The binder, a nanobody, covered a patch of Helicobacter thioredoxin made mostly of loops. A tryptophan with prolines nearby and a phenylalanine gave this surface a nonpolar character, while acidic and basic side chains offered polar partners.

Target sequence: MIENIDSKRFYEVIKQGCVVVDFSAPWCPDCRAIDPMLEVLAQEFAGKITIFKVSFDTQTHLKDELNIRKIPTLIFYKDGKEVGERLIEPHSIESIRSAFNTLL

Starting nanobody: EVQLVESGGGLVQPGRSLTLSCAASGFTSNIKMMGWYRQAPGKQRELVAAITPDGTDYADSVKGRFTISRDNAKNSIYLQMNSLRPEDTALYYCAIYAGPPGSYPGGDGEMYWGQGTQVTVSS

Predicted starting complex, target first:
Amino acid sequence: MIENIDSKRFYEVIKQGCVVVDFSAPWCPDCRAIDPMLEVLAQEFAGKITIFKVSFDTQTHLKDELNIRKIPTLIFYKDGKEVGERLIEPHSIESIRSAFNTLL
Amino acid sequence: EVQLVESGGGLVQPGRSLTLSCAASGFTSNIKMMGWYRQAPGKQRELVAAITPDGTDYADSVKGRFTISRDNAKNSIYLQMNSLRPEDTALYYCAIYAGPPGSYPGGDGEMYWGQGTQVTVSS
Repeated sequence: MIENIDSKRFYEVIKQGCVVVDFSAPWCPDCRAIDPMLEVLAQEFAGKITIFKVSFDTQTHLKDELNIRKIPTLIFYKDGKEVGERLIEPHSIESIRSAFNTLL
Repeated sequence: EVQLVESGGGLVQPGRSLTLSCAASGFTSNIKMMGWYRQAPGKQRELVAAITPDGTDYADSVKGRFTISRDNAKNSIYLQMNSLRPEDTALYYCAIYAGPPGSYPGGDGEMYWGQGTQVTVSS
């Protein structure tokens, strides 16, 4: 199960390793559509990539700092640094898996 | 001009009921979500209830006790709060997530917030 985190924990968890952060909201249909894909990928990449979720609707300062304007948005971090391109409103597990492989 | 005006908060005893109202104006189209959030002292703001085109969503802690409803003619939403508990004490905010005309749900959007109405549940 993917942990939902606040802004304090967000800055802690991105510091080391390969981390993917899903900015979402519980009422968002597109977010719900990718949730099972992310659960599959969390298992597939266990030990290599850790996935976290951040509530876009309530983490206003973090959303603004990172300029998040659409949900779901996946942001990729490697050892504290945002890398690659963000995935904005992804629709297929294959597009997400490809970005996970690039993160490694 | 976007405006959200909450009303109906107050001090009530545990087990009692309140109805919160939110009048929304300046939203002509493209509303993706309307809902209620709450923030207790020292805690993060949390979702209480939301209405989207796909239905309603509730926080687990309020399921079966709270009911959100919408009056499209008045462009208003309501939160019926039954069986109130001290843990429900918080500042309650009306919220709307709205994007550009014709945008896909989950696309570009902004959260709009009211000023909040205080609900205090105390013996």

Nothing here was measured: the structures were modelled, and every effect on binding was predicted by a computed interface score. Each mutant carried one swap in the parent sequence, meaning the best design up to that point. Numbering ran sequentially along each chain, with no antibody scheme applied.

## Mutant 1: p.Asp108Trp

Asp108, in the binder's third recognition loop (CDR3), lay against target Lys70. With tryptophan there, the mutant was equivalent by the score and was not kept. The ring reached target Arg69 as well as Lys70, but the wider contact brought no evident gain.

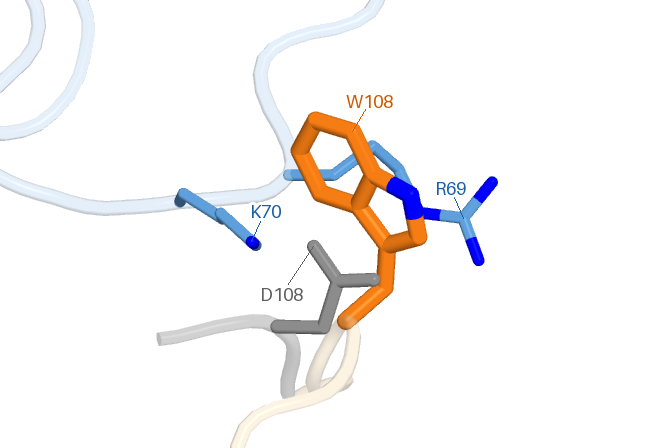
Binder swap p.Asp108Trp, with the old side chain in gray, the new one in orange, and target Arg69 and Lys70 in blue. The close-ups each come from a single predicted structure, whose polar contacts are dashed; the text follows the consensus of the predictions, so the two can differ.

## Mutant 2: p.Gly107Gln

Neighbouring Gly107 in CDR3 had no lasting contact with the target. Glutamine left the score essentially unchanged. It found no steady partner either, which probably explained the indifference.

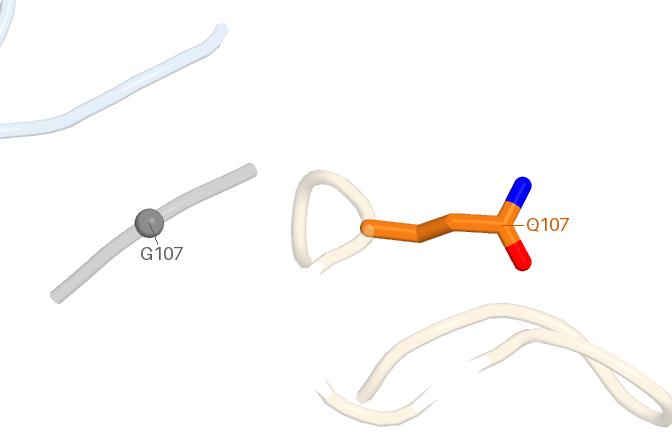
Binder swap p.Gly107Gln, with the old binder overlaid on the new pose and no target residue near enough to draw.

## Mutant 3: p.Gly107Leu

The same unengaged glycine was swapped for leucine. By the score, this mutant was level with the parent sequence. Leucine rested on target Lys70, though touching a flexible, charged residue may have buried little nonpolar surface.

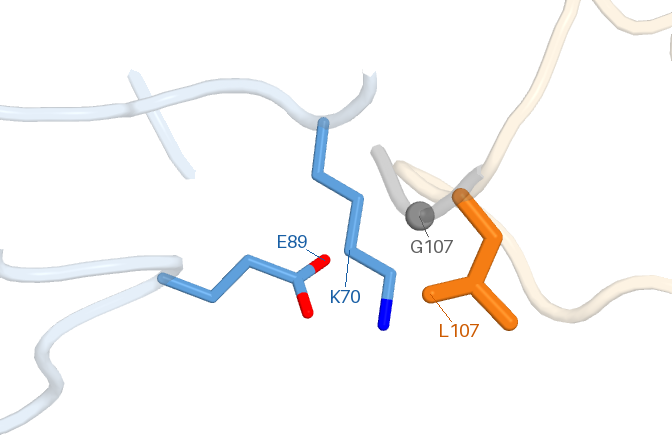
Binder swap p.Gly107Leu with target Lys70 and Glu89.

## Mutant 4: p.Asp54Ile

Binder Asp54, in CDR2, sat against target Pro29. Isoleucine proved comparable by the score. It met the same proline, suggesting that a more hydrophobic side chain had little to add here.

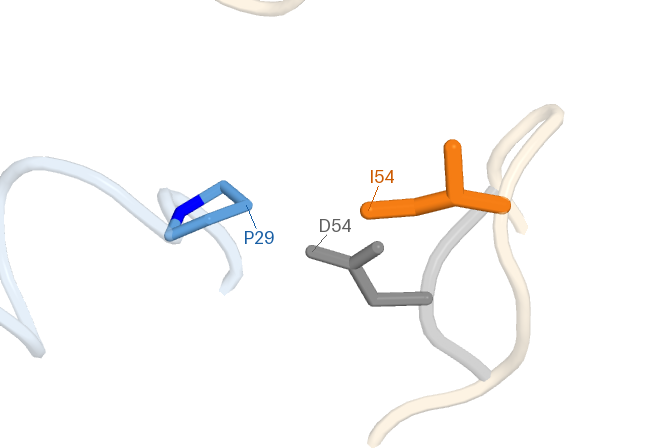
Binder swap p.Asp54Ile beside target Pro29.

## Mutant 5: p.Met33Trp

Met33, in the binder's CDR1, pressed against target Trp27. The tryptophan mutant was far inferior by the score. The complex could no longer be modelled reliably, so no new contacts could be read. A rigid double ring may have been too bulky for the space that flexible methionine occupied.

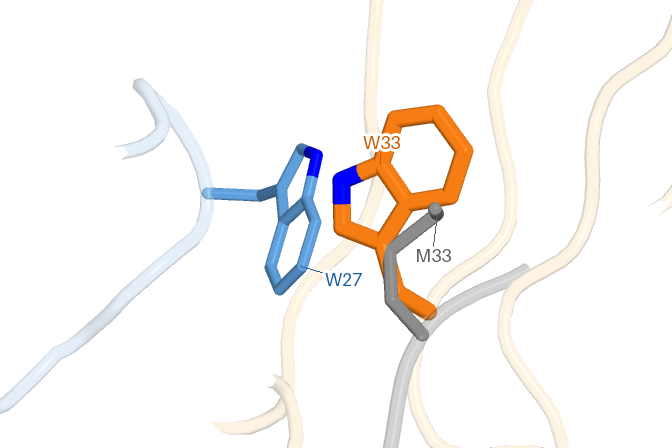
Binder swap p.Met33Trp with target Trp27.

## Mutant 6: p.Thr52Asn

Binder Thr52, in CDR2, only grazed target Trp27. Swapping it for asparagine made no appreciable difference to the score. Asparagine formed a hydrogen bond to the backbone of that tryptophan, perhaps merely repaying the cost of shedding water from the polar groups.

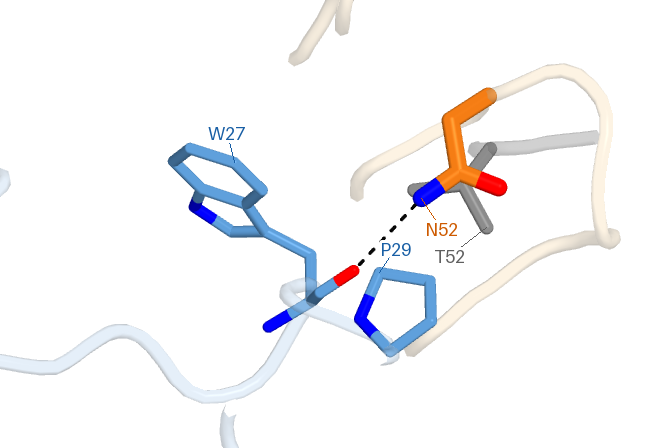
Binder swap p.Thr52Asn with target Trp27 and Pro29.

## Mutant 7: p.Asp54Gln

Glutamine replaced binder Asp54, the residue lying on target Pro29. The two designs were about equal by the score. The proline contact persisted, as it had with isoleucine, so it apparently depended little on charge or polarity.

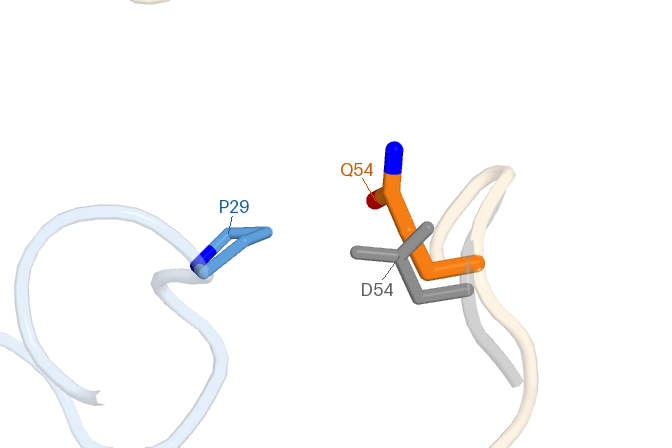
Binder swap p.Asp54Gln beside target Pro29.

## Mutant 8: p.Thr52Ile

Binder Thr52, with its faint touch on target Trp27, was changed to the similarly branched isoleucine. The result was on a par with the parent sequence by the score. Isoleucine made fuller contact with the tryptophan, but the contacts did not explain why this earned nothing.

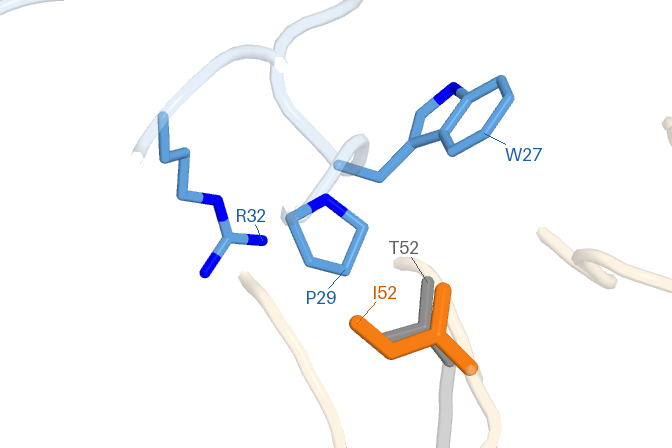
Binder swap p.Thr52Ile with target Trp27, Pro29 and Arg32.

## Mutant 9: p.Gly109Glu

Gly109, in the binder's CDR3, just brushed target Arg69. The glutamate mutant was superior by the score and became the parent sequence. Its backbone formed a hydrogen bond with the backbone of Arg69, while binder Tyr97 gained contact with target Ile71, and binder Met111 with target Phe56.

Because glycine is unusually flexible, replacing it may have settled the loop against the target. That seemed to outweigh placing a negative charge near target Glu89.

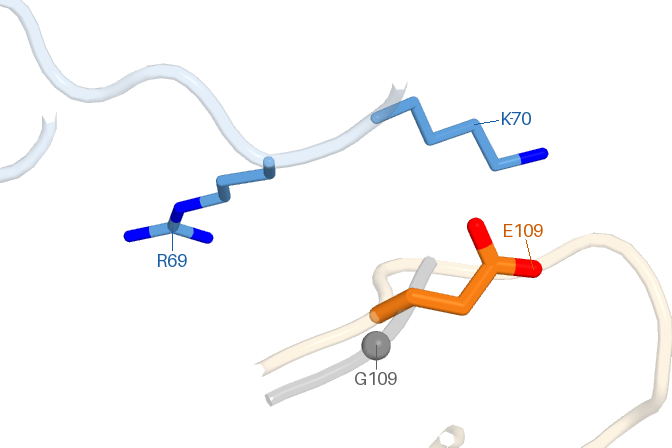
Binder swap p.Gly109Glu with target Arg69 and Lys70.

## Mutant 10: p.Tyr97Leu

Binder Tyr97, in CDR3, touched target Trp27, Phe56 and Ile71 and hydrogen-bonded to the Ile71 backbone. Leucine in its place was inferior by the score. Only the Trp27 contact survived, probably because leucine lacked both the ring's reach and its hydroxyl.

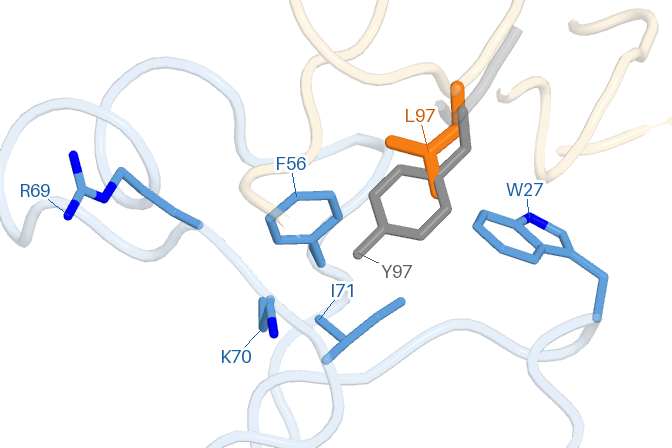
Binder swap p.Tyr97Leu with target Trp27, Phe56, Arg69, Lys70 and Ile71.

## Mutant 11: p.Asp108Gln

Binder Asp108, which now leaned on target Arg69, was swapped for glutamine. By the score, the mutant was inferior. Glutamine still touched Arg69, but binder Glu109 lost its backbone bond to that residue, and binder Met111 left target Phe56. Since tryptophan had been tolerated here earlier, the loop's newer arrangement may have been more sensitive to change.

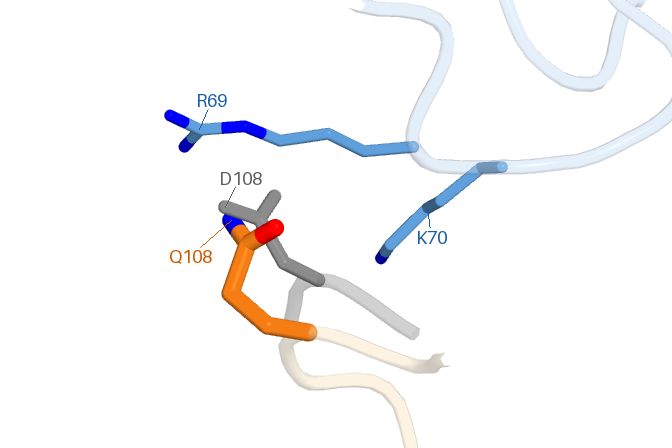
Binder swap p.Asp108Gln with target Arg69 and Lys70.

## Mutant 12: p.Tyr97Trp

Tryptophan replaced binder Tyr97, which spanned target Trp27, Phe56 and Ile71 and bonded to the backbone of the last. This swap was superior by the score and joined Glu109 in the parent sequence.

Trp97 gave up the hydrogen bond but kept those neighbours and added target Arg69 and Lys70. Elsewhere, binder Asp57 met target Trp27, and binder Glu109 gained a backbone hydrogen bond to Arg69. Set beside the leucine result, this suggested that the site rewarded broad aromatic coverage.

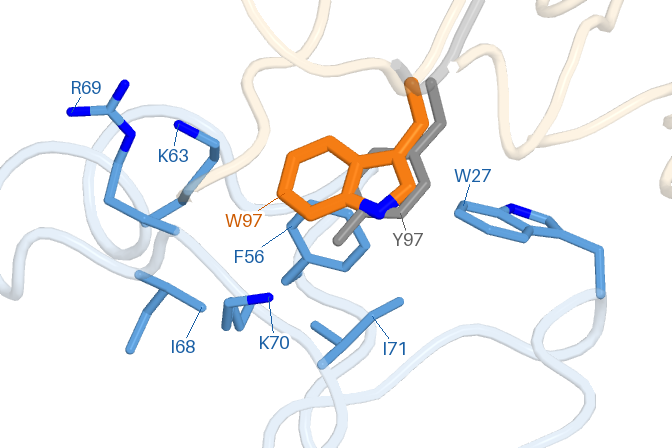
Binder swap p.Tyr97Trp among target residues including Trp27, Phe56, Arg69, Lys70 and Ile71.

## Mutant 13: p.Thr52Leu

By now binder Thr52 rested on target Trp27. Leucine there was markedly inferior by the score. It kept that contact, and binder Asp108 gained a salt bridge to target Arg69, but binder Ala50 and Asp57 came off Trp27, and binder Asp54 left target Pro29.

Leucine's shape may have displaced CDR2. Size alone was an unlikely cause, since isoleucine and asparagine had been tolerated, although in an earlier parent sequence.

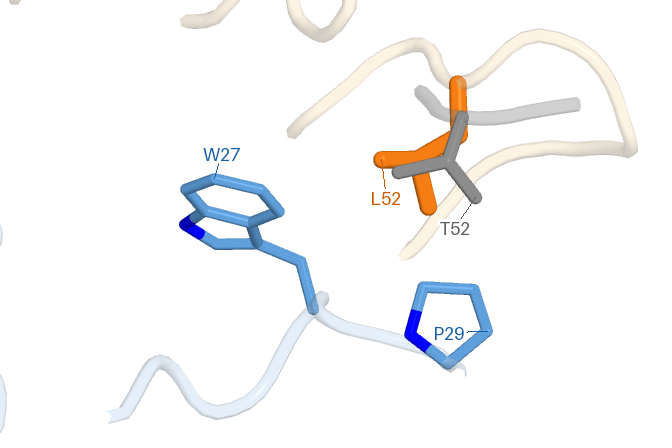
Binder swap p.Thr52Leu with target Trp27 and Pro29.

## Mutant 14: p.Gly107Tyr

Binder Gly107 had acquired a backbone hydrogen bond to target Lys70. Introducing tyrosine gave a mutant that was inferior by the score. That bond held, but binder Glu109 lost a backbone hydrogen bond to target Arg69. The ring, bulkier than the earlier glutamine or leucine, may have shifted the loop.

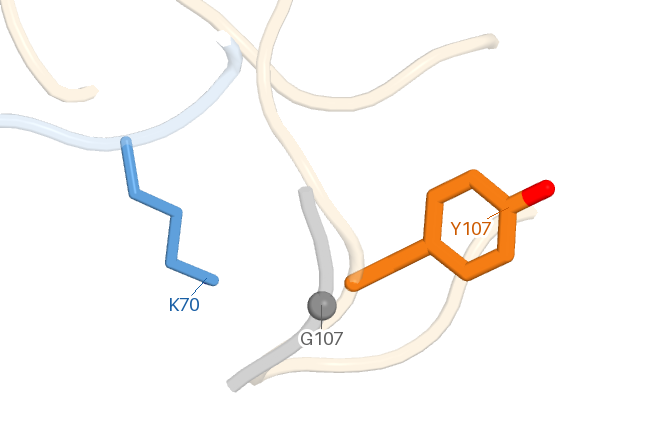
Binder swap p.Gly107Tyr beside target Lys70.

## Mutant 15: p.Met33Trp

Binder Met33, still against target Trp27, was swapped for tryptophan in the updated parent sequence. By the score, it was again far inferior. As before, no trustworthy pose emerged, and the repeat in a different background supported the inference that space here was limited.

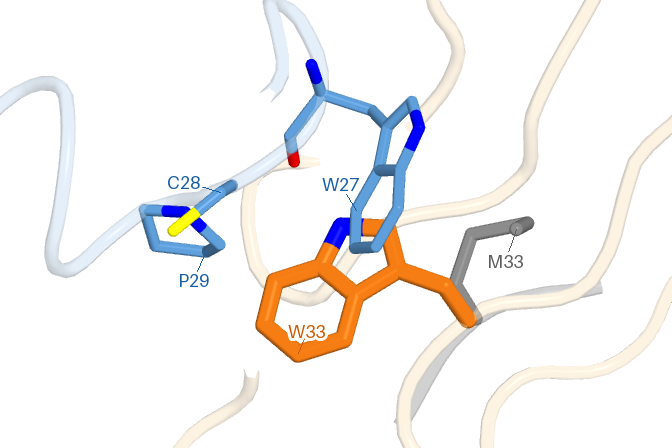
Binder swap p.Met33Trp, overlaid on the earlier design's pose, with target Trp27, Cys28 and Pro29.

## Mutant 16: p.Gly107Asp

Aspartate replaced binder Gly107, which had a backbone hydrogen bond to target Lys70. The mutant was equivalent by the score, so glycine stayed. The bond remained, but no salt bridge to the lysine appeared, so the added charge seemingly went unused.

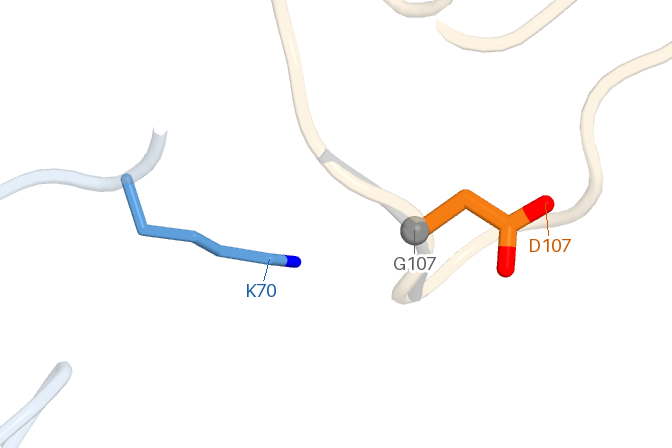
Binder swap p.Gly107Asp beside target Lys70.

## Mutant 17: p.Trp97Val

Binder Trp97 bridged target Trp27, Phe56 and the stretch from Arg69 to Ile71. Valine was inferior by the score, and by a wide margin. It reached only Trp27. Binder Gly107 and Glu109 lost backbone hydrogen bonds to the target, binder Asp57 left Trp27, and Glu109 lay near the like charge of target Glu89.

A new salt bridge from binder Asp108 to target Arg69 did not compensate. The large ring had probably both filled the site and supported the surrounding loop.

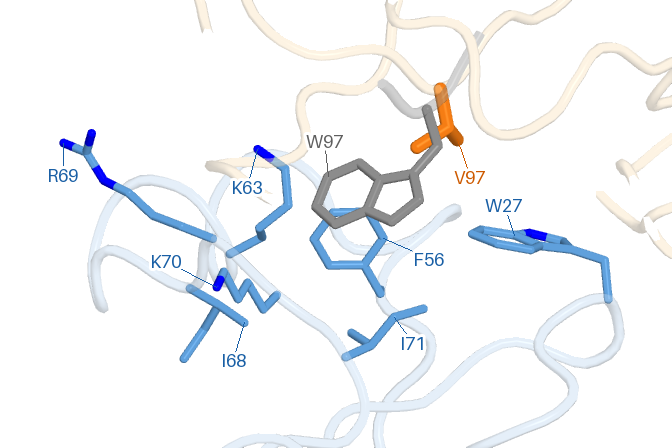
Binder swap p.Trp97Val among target residues including Trp27, Phe56, Arg69, Lys70 and Ile71.

## Mutant 18: p.Asp57Tyr

The binder's Asp57, in CDR2, had begun in a salt bridge with target Arg32 but now lay against target Trp27. Tyrosine was superior by the score and was carried forward. It touched target Pro26 as well as Trp27, and its flat ring likely suited these nonpolar neighbours better than a carboxylate had.

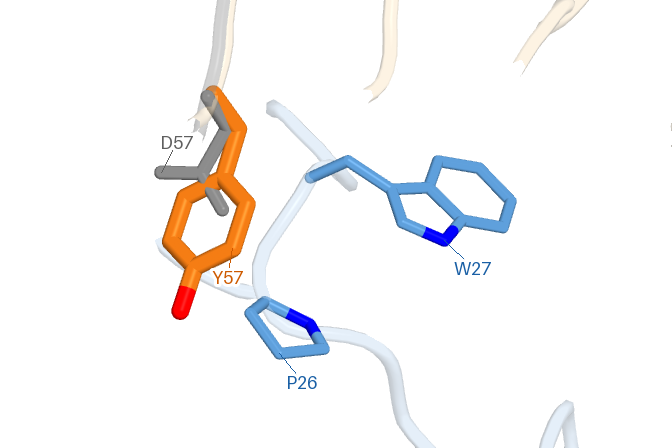
Binder swap p.Asp57Tyr with target Pro26 and Trp27.

## Mutant 19: p.Glu110Asp

Binder Glu110, in CDR3, formed a salt bridge with target Arg69. Aspartate, with the same charge on a side chain one carbon shorter, was greatly inferior by the score. It held no stable target contact. Binder Glu109 also lost its salt bridge to target Lys70, and binder Met111 parted from target Asp57. The charge apparently needed glutamate's length to reach its partner.

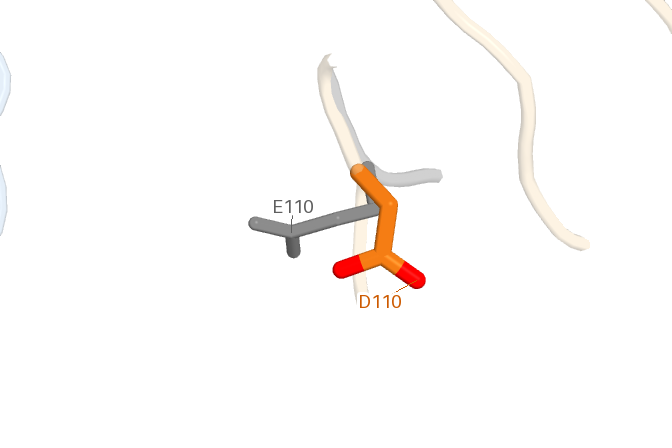
Binder swap p.Glu110Asp, with the old binder overlaid on the new pose and no target residue near enough to draw.

## The resulting design

The best design combined p.Gly109Glu, p.Tyr97Trp and p.Asp57Tyr. It was far superior to the starting nanobody by the score, and its interface was predicted with confidence.

Final sequence: EVQLVESGGGLVQPGRSLTLSCAASGFTSNIKMMGWYRQAPGKQRELVAAITPDGTYYADSVKGRFTISRDNAKNSIYLQMNSLRPEDTALYYCAIWAGPPGSYPGGDEEMYWGQGTQVTVSS

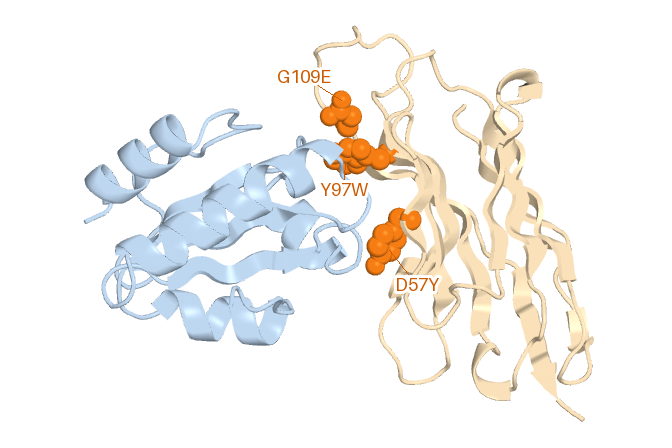
The whole final complex, with the target in pale blue, the binder in pale orange and the side chains changed from the start as orange spheres.

The predictions favored a binder that surrounded target Trp27. That meant a large aromatic at binder position 97, with tryptophan the best tried, tyrosine at 57 to cover target Pro26 too, and methionine retained at 33. Binder Tyr37, Leu47 and Ala50 also met Trp27, and binder Met111 lay on target Phe56 and Asp57, though none of these was varied.

Along target Arg69 and Lys70, the predictions favored backbone hydrogen bonds and acidic side chains with enough reach, supplied by a CDR3 with glutamates at 109 and 110. Binder position 54 was tolerant, and no swap at 52, 107 or 108 helped. The modelled outcomes argued against smaller aliphatic residues at binder position 97, tryptophan at 33 and a shortened acid at 110, as well as Leu52, Tyr107 and Gln108, which each kept their own contact while others were lost around them.